The target was a thioredoxin family protein from a Thermoplasmata archaeon.

Target sequence: MEKWGAEAFQGNRLDRPGDWGICFLADWCPFCRAYVRVFKKLDGAAPFPLAIADVTDLDSPLWDSFHIDVVPTLVAFRDGKAIWRKDGERMVGLTARDLDELRKALAR

Starting nanobody, numbered sequentially along the chain: QVQLVESGGGLVRTGGSLRLSCAASGSGSDIGRAKWYRQAPGLQREWIATIFSNDYVYYASSVEGRFTGSRENEETVYLYLNNLEPEDTAVYYCEVYIRGLNRKYWGQGTQVTVSS

The two are predicted to dock like this:
Amino acid sequence: MEKWGAEAFQGNRLDRPGDWGICFLADWCPFCRAYVRVFKKLDGAAPFPLAIADVTDLDSPLWDSFHIDVVPTLVAFRDGKAIWRKDGERMVGLTARDLDELRKALAR
Amino acid sequence: QVQLVESGGGLVRTGGSLRLSCAASGSGSDIGRAKWYRQAPGLQREWIATIFSNDYVYYASSVEGRFTGSRENEETVYLYLNNLEPEDTAVYYCEVYIRGLNRKYWGQGTQVTVSS
């Protein structure tokens, strides 16, 4: 599973064609550390590739470009455009169900 | 138009405590993430804490264990300053990201002065 910084993006767009499930994660966040294990286990099970957008650096432009107010945050991209998004929930973060919802968004 | 007001600063003795407040007012005030910074005389602005929309708080190592950030509601966040030392003397600022507006807003700051 690839881990990308701001260089993989142009503003609020992914600089890659096709369908992608991308999770914005920071190393210092306990909810991210918990979710990354779930997210990596689901790699290869989805009909589209998965990647991590690394926002460990609080000065990363991705915080502003995607208006990230919480991590982890899961985003579905189609041909560079974000078409679905789930922000991590209080006390929970993200779960495997959130990837199912992303898959459904990309099936449309 | 959104306005930010920091308050709660003042003069305290070493070992004292203060509660700083950052309140957003105006149409569409719904704080997403909030950052606290401080600037001591002659120094660069220092990031000290970020309060995320899920109420998680990430601290700079210089203040972890002594300062506590929290969210009161969608419009107001706090920074509790405990065990204050003279080195904590600074103007404290908040920067907030308002959901729905996708814009950052800044306050004018509140002075904290810690005497020996």

All structures and binding outcomes described here were computed, not measured.

Round 1 substituted G to Y at position 32 in the binder's CDR1 and Y to F at position 58 in CDR2. The pair was predicted to be strongly deleterious. G32 had only grazed the target's D69, while Y58 had rested against the target's W28 and L58. The variant could not be placed reliably, leaving it unclear whether the added ring or the missing hydroxyl was responsible.

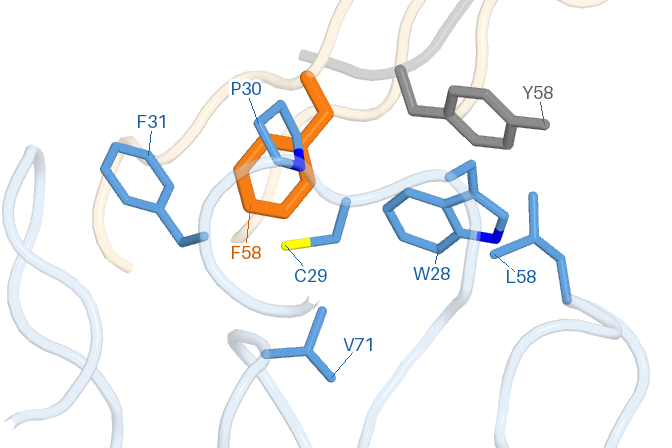
Y to F at position 58 near the target's W28 and L58, with the old side chain gray, the new one orange and target residues blue. In every panel, a dashed line is a polar contact in that particular model; the description keeps to bonds found in a majority of the models.

Round 2 made two CDR2 substitutions, D to G at position 55 and Y to K at position 58, for a large predicted loss. Glycine could not keep the salt bridge from D55 to the target's R90, and lysine brought a flexible, charged chain where a ring had met nonpolar surface. Either could explain why no dependable complex emerged.

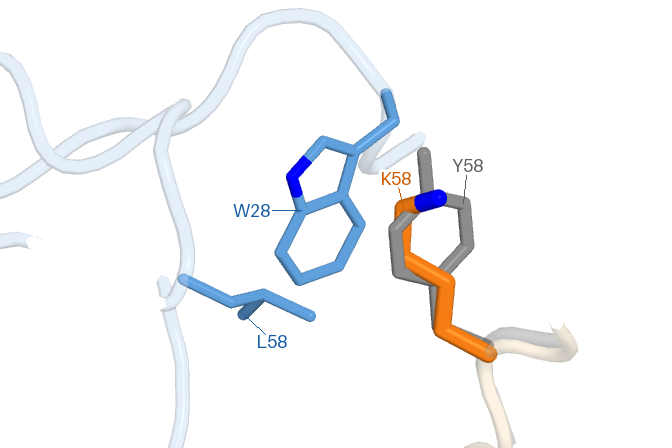
Y to K at position 58, beside the target's W28 and L58.

Round 3 combined G to P at position 32 with N to S at position 54 in CDR2. By the model, this variant was far less likely to bind, and its placement was uncertain. N54 had lain against the target's V70 and R90, which the shorter serine might not reach. Proline may also have constrained CDR1 where glycine had allowed freedom.

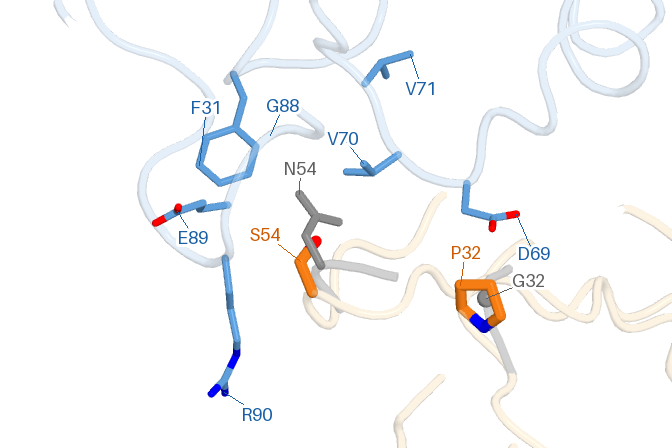
G to P at position 32 and N to S at position 54, overlaid on the earlier pose near the target's D69, V70 and R90.

In round 4, R to V at position 33 in CDR1 accompanied Y to F at position 56 in CDR2. The variant greatly underperformed in silico and found no convincing orientation. R33 had formed salt bridges with the target's D64 and D69, hydrogen-bonded to the I68 backbone and leaned on W63. Valine has neither the charge nor the reach for that role, although Y56, against the target's W28 and P30, also lost its hydroxyl.

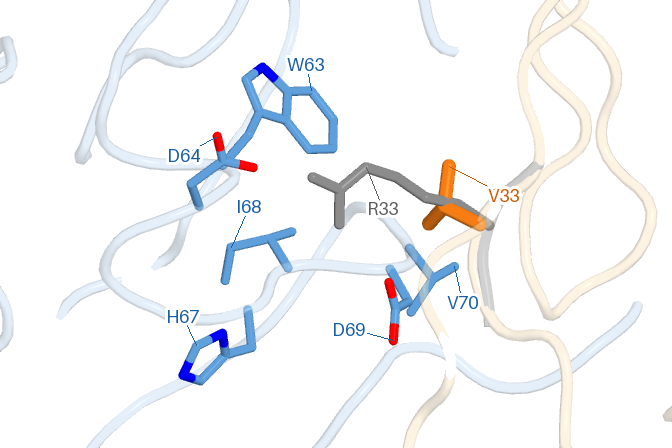
R to V at position 33, overlaid on the earlier pose near the target's W63, D64, I68 and D69.

Round 5 introduced Y to N at position 56 and N to S at position 102 in CDR3, and the predicted loss was large. Both side chains shrank, plausibly weakening the packing of position 56 on the target's W28 and P30 and of position 102 on its H67. No trustworthy structure was available to check this.

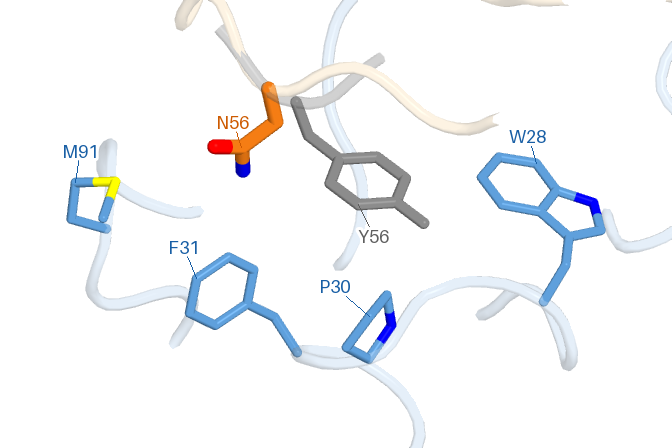
Y to N at position 56, near the target's W28 and P30.

Round 6 substituted T to V at position 50 and S to G at position 53, both in CDR2. Together they were predicted to be beneficial. Valine, like threonine, only brushed the target's L58. Glycine kept the backbone-to-backbone hydrogen bond with the target's D69 but gave up serine's packing and additional hydrogen bond there, and the binder's R99 replaced R33 as the salt-bridge partner of D69. These contacts did not clearly explain the gain. Both substitutions were carried forward.

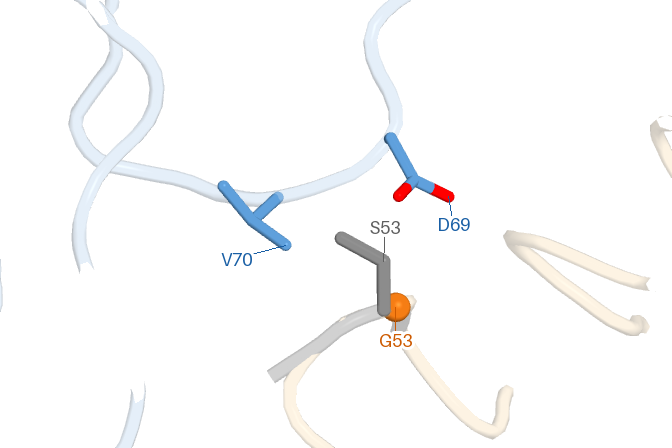
S to G at position 53, beside the target's D69 and V70.

Round 7 tested F to I at position 52 in CDR2 with Y to W at position 56. Against the best design so far, the pair was predicted to be severely deleterious. F52 had packed against the target's W28 and W63, and Y56 against W28 and P30. Both replacements were hydrophobic, yet no reliable complex formed, suggesting that shape mattered at one or both sites.

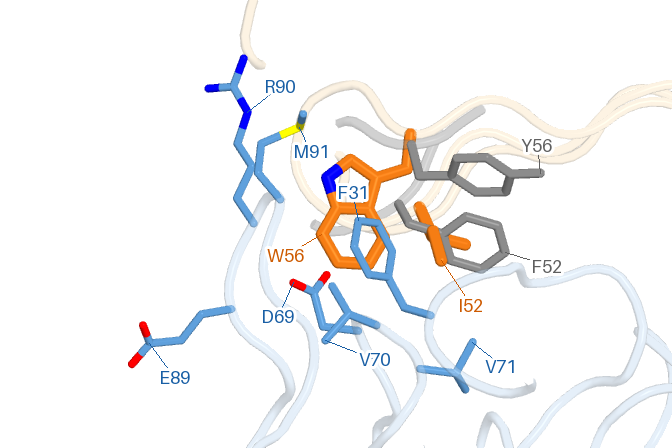
F to I at position 52 and Y to W at position 56, with the target's F31, V70 and R90.

Round 8 brought G to T at position 32 and G to R at position 53, for a predicted gain. T32 packed against the target's D69 and hydrogen-bonded to it. R53 preserved the backbone bond to D69, formed salt bridges with D69 and D87, and lay along both and V70. A long cationic side chain appeared well suited to these two acids, although the credit could not be divided between the substitutions.

Elsewhere in the binder, R33 and F52 gained packing on D69 and V50 settled against the target's L58. R99 lost its salt bridge, and R33 lost its packing on W63 and a backbone hydrogen bond with D69. This variant became the best design so far.

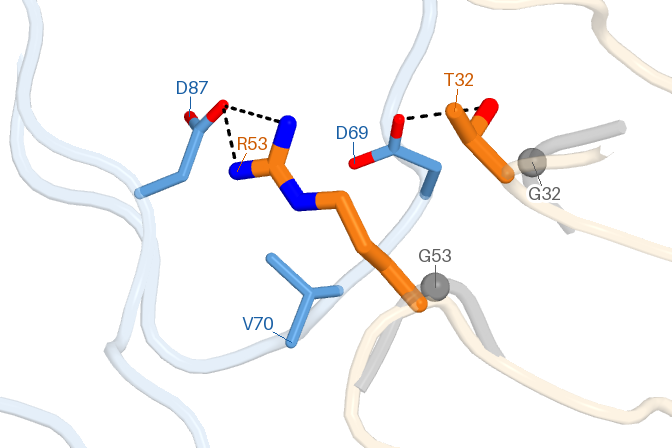
G to T at position 32 and G to R at position 53, with the target's D69, V70 and D87.

Round 9 paired F to L at position 52 with R to G at position 53 and underperformed badly in silico. Leucine still met the target's W28 and W63, though no longer D69. Glycine retained only the backbone bond, giving up the salt bridges to D69 and D87, which seemed the likelier cause. The binder's Y97 also lost its packing on D69, and L101 its backbone hydrogen bond with the target's H67.

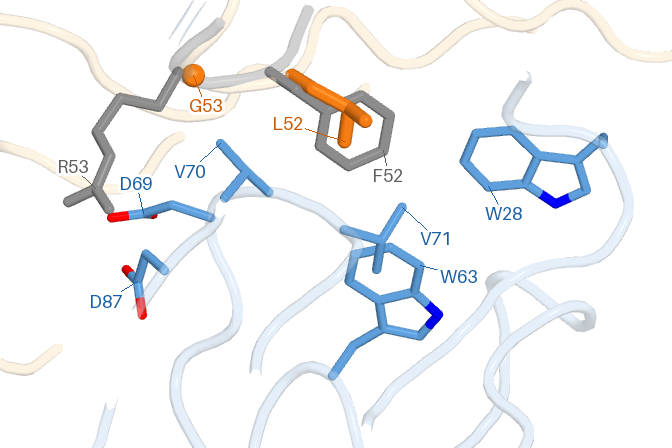
F to L at position 52 and R to G at position 53, among the target's W28, W63, D69 and D87.

In round 10, T to S at position 32 and F to L at position 52 made the binder less likely to bind, by the model. Serine lost threonine's hold on the target's D69 and merely skimmed D64, while leucine kept W28 and W63 but exchanged D69 for V70. The whole binder shifted: R33 left the I68 backbone for that of the target's L58, and the framework residue W47 lost its packing on L58. Threonine's methyl group may have helped hold the earlier arrangement.

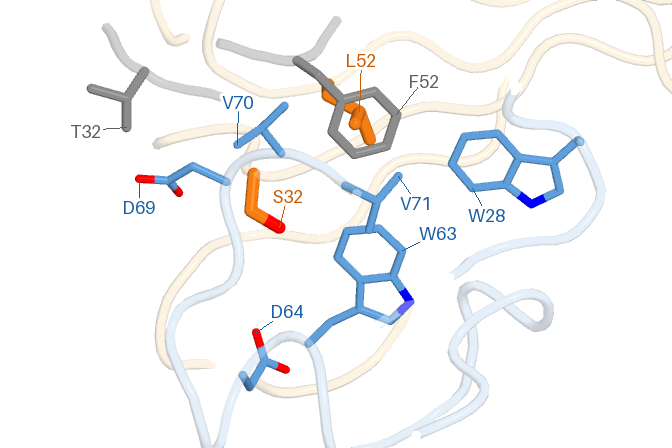
T to S at position 32 and F to L at position 52, near the target's W28, W63, D64 and D69.

Round 11 substituted R to S at position 53 and Y to S at position 58. A large predicted loss followed, with no credible placement. Serine could neither span the target's D69 and D87 nor cover its W28 and L58, so two separate patches probably suffered at once.

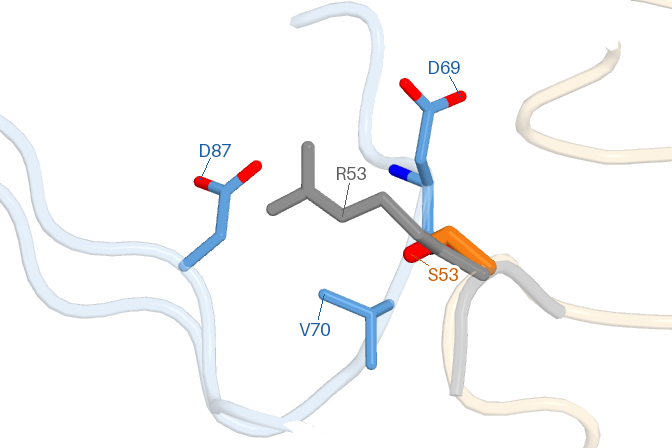
R to S at position 53, with the target's D69, V70 and D87.

Round 12 combined F to S at position 52 with N to D at position 54, which was predicted to be strongly deleterious. Serine removed most of the nonpolar surface facing the target's W28 and W63. Aspartate might have complemented the target's R90, but it also added negative charge near an acidic region. The modelled complex was too uncertain to separate these effects.

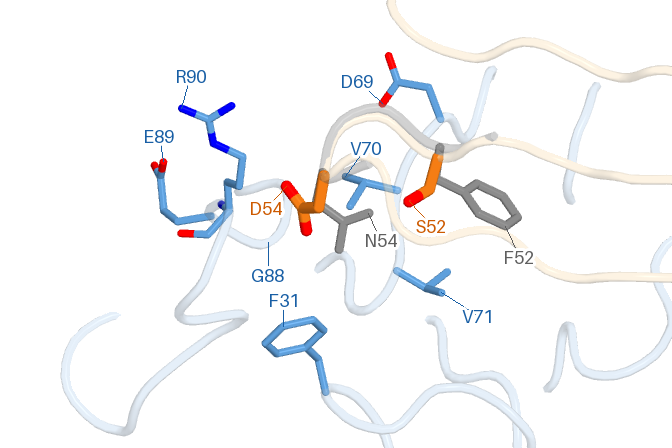
F to S at position 52 and N to D at position 54, overlaid on the earlier pose near the target's D69, V70 and R90.

Round 13 made the substitutions R to Y at position 53 and Y to V at position 58. By the model, binding became far less likely, and no orientation was dependable. Tyrosine offered bulk without the charge to pair with the target's D69 and D87, and valine offered less surface to its W28 and L58.

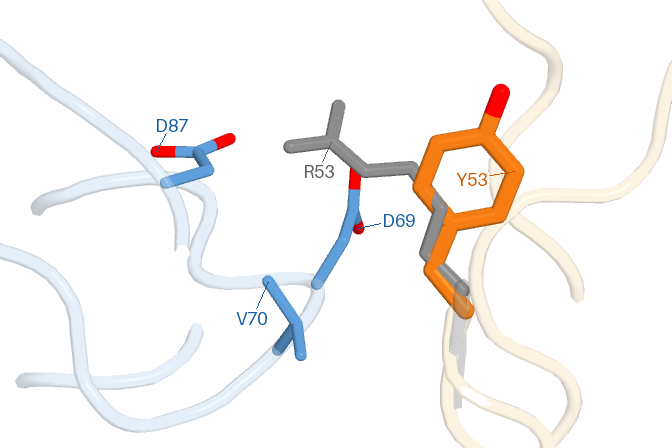
R to Y at position 53, near the target's D69, V70 and D87.

Round 14 introduced R to K at position 53 and N to R at position 54, and the variant heavily underperformed in silico. Lysine kept the charge but lacked the broad guanidinium group that had engaged the target's D69 and D87. The new arginine may have been repelled by the target's R90. With two changes and no reliable structure, lysine itself could not be judged.

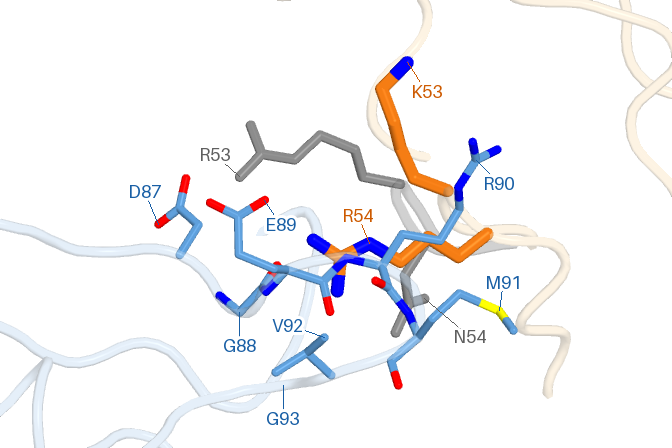
R to K at position 53 and N to R at position 54, overlaid on the earlier pose near the target's D87 and R90.

Round 15 joined F to L at position 52 with Y to L at position 97 in CDR3. The combination outperformed the best design so far in silico, and both substitutions were kept. With T32 and R53 in place, L52 maintained phenylalanine's contacts with the target's W28, W63 and D69.

L97 touched only the target's H67, surrendering tyrosine's packing on I68 and D69 and its hydrogen bonds to D64 and the W63 backbone. The binder's R33 now bonded to that backbone, while L101 lost its bond with H67. Removing the tyrosine may have made room for R33, but the contacts alone did not account for the gain.

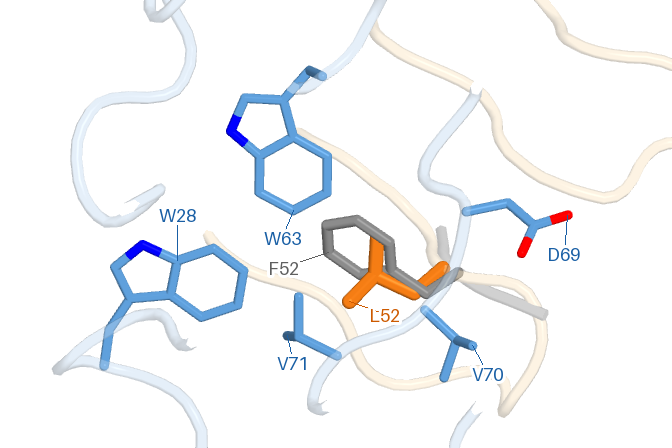
F to L at position 52, among the target's W28, W63 and D69.

Round 16 substituted Y to R at position 56 and Y to I at position 58, giving a predicted loss. Arginine kept tyrosine's packing on the target's W28 and its hydrogen bond to that residue's backbone, but lost P30. Isoleucine still reached the target's W28 and L58. The flat rings may have fitted this surface more closely.

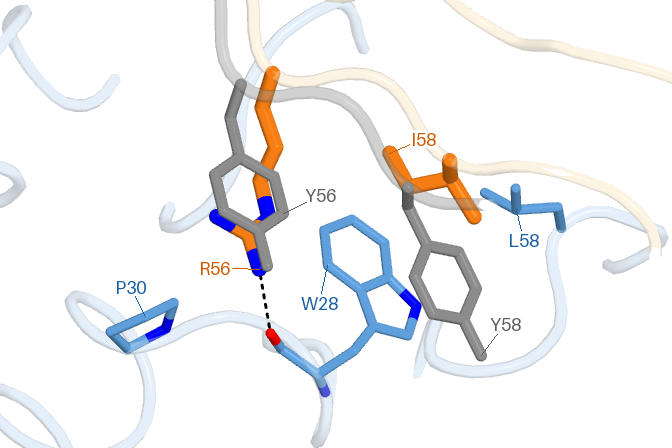
Y to R at position 56 and Y to I at position 58, against the target's W28, P30 and L58.

Round 17 paired R to S at position 33 with V to R at position 50. This was predicted to be severely deleterious, and the binder could not be positioned with confidence. Serine was unsuited to replace the salt bridge with the target's D64 and the bonds to the W63 and I68 backbones. Arginine at position 50 put a bulky charge where valine had met the target's nonpolar L58.

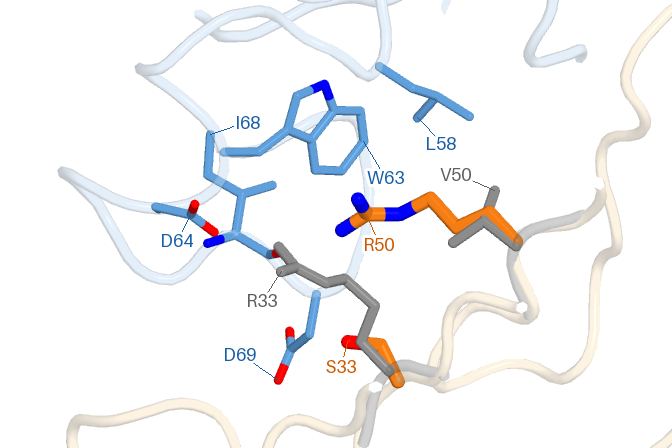
R to S at position 33 and V to R at position 50, overlaid on the earlier pose near the target's L58, W63 and D64.

Round 18 tested Y to I at position 56 with N to S at position 102, and the variant underperformed in silico. Isoleucine packed on the target's W28, P30 and F31 but could not hydrogen-bond to the W28 backbone. Serine kept a backbone bond with the target's H67 but lost the packing there, and the binder's N54 lost its backbone bond with R90. New packing by the binder's R33 and V50 apparently did not compensate.

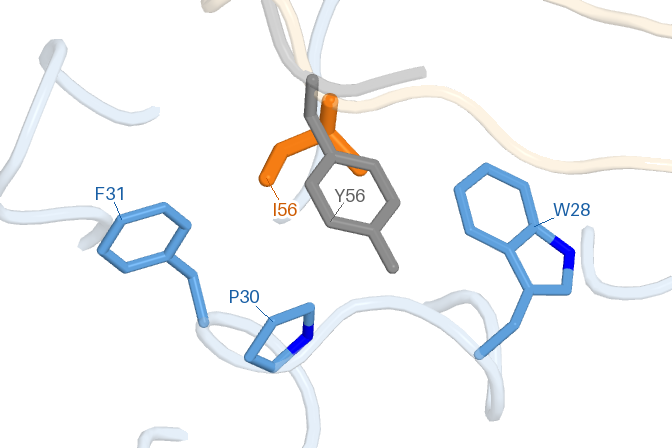
Y to I at position 56, beside the target's W28, P30 and F31.

The best design overall came from round 15 and carried T32, V50, L52, R53 and L97. Its interface was modelled with confidence, and it far outperformed the starting nanobody in silico.

Final sequence: QVQLVESGGGLVRTGGSLRLSCAASGSGSDITRAKWYRQAPGLQREWIAVILRNDYVYYASSVEGRFTGSRENEETVYLYLNNLEPEDTAVYYCEVLIRGLNRKYWGQGTQVTVSS

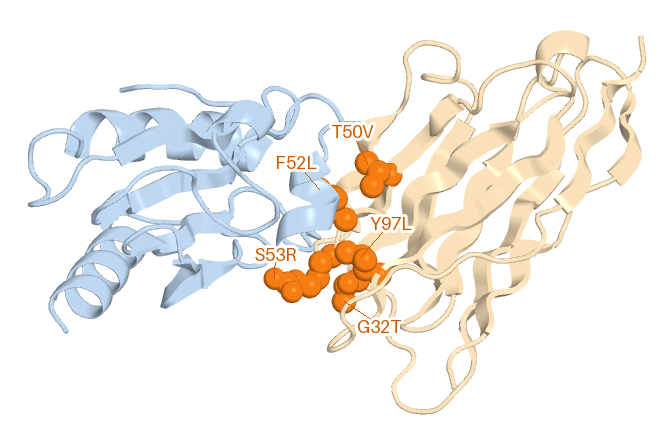
The final complex, with the target pale blue, the binder pale orange and side chains that differ from the start shown as orange spheres.

The predictions favored a binder that met the target's acidic loop region with positive charge and hydrogen bonds. R53 spanned D69 and D87 while pairing backbone to backbone with D69, and T32 also held D69. R33 engaged D64 and the W63 and I68 backbones, with K104 also pairing with D64. At the target's R90 the polarity reversed, and the binder's D55 and N54 supplied an acid and a neutral amide.

The target's nonpolar patch of W28, P30, L58 and W63 was best served by tyrosines at binder positions 56 and 58, leucine or phenylalanine at 52, and W47 and V50 against L58. L97 and N102 covered the target's H67.

The predictions disfavored losing either arginine at 33 or 53, replacing either tyrosine, changing N54 or D55, putting tyrosine or proline at 32, and placing charge against the target's L58. Because every round changed two residues, these preferences remained inferences from pairs: leucine at position 52 appeared in two predicted losses and in the best design.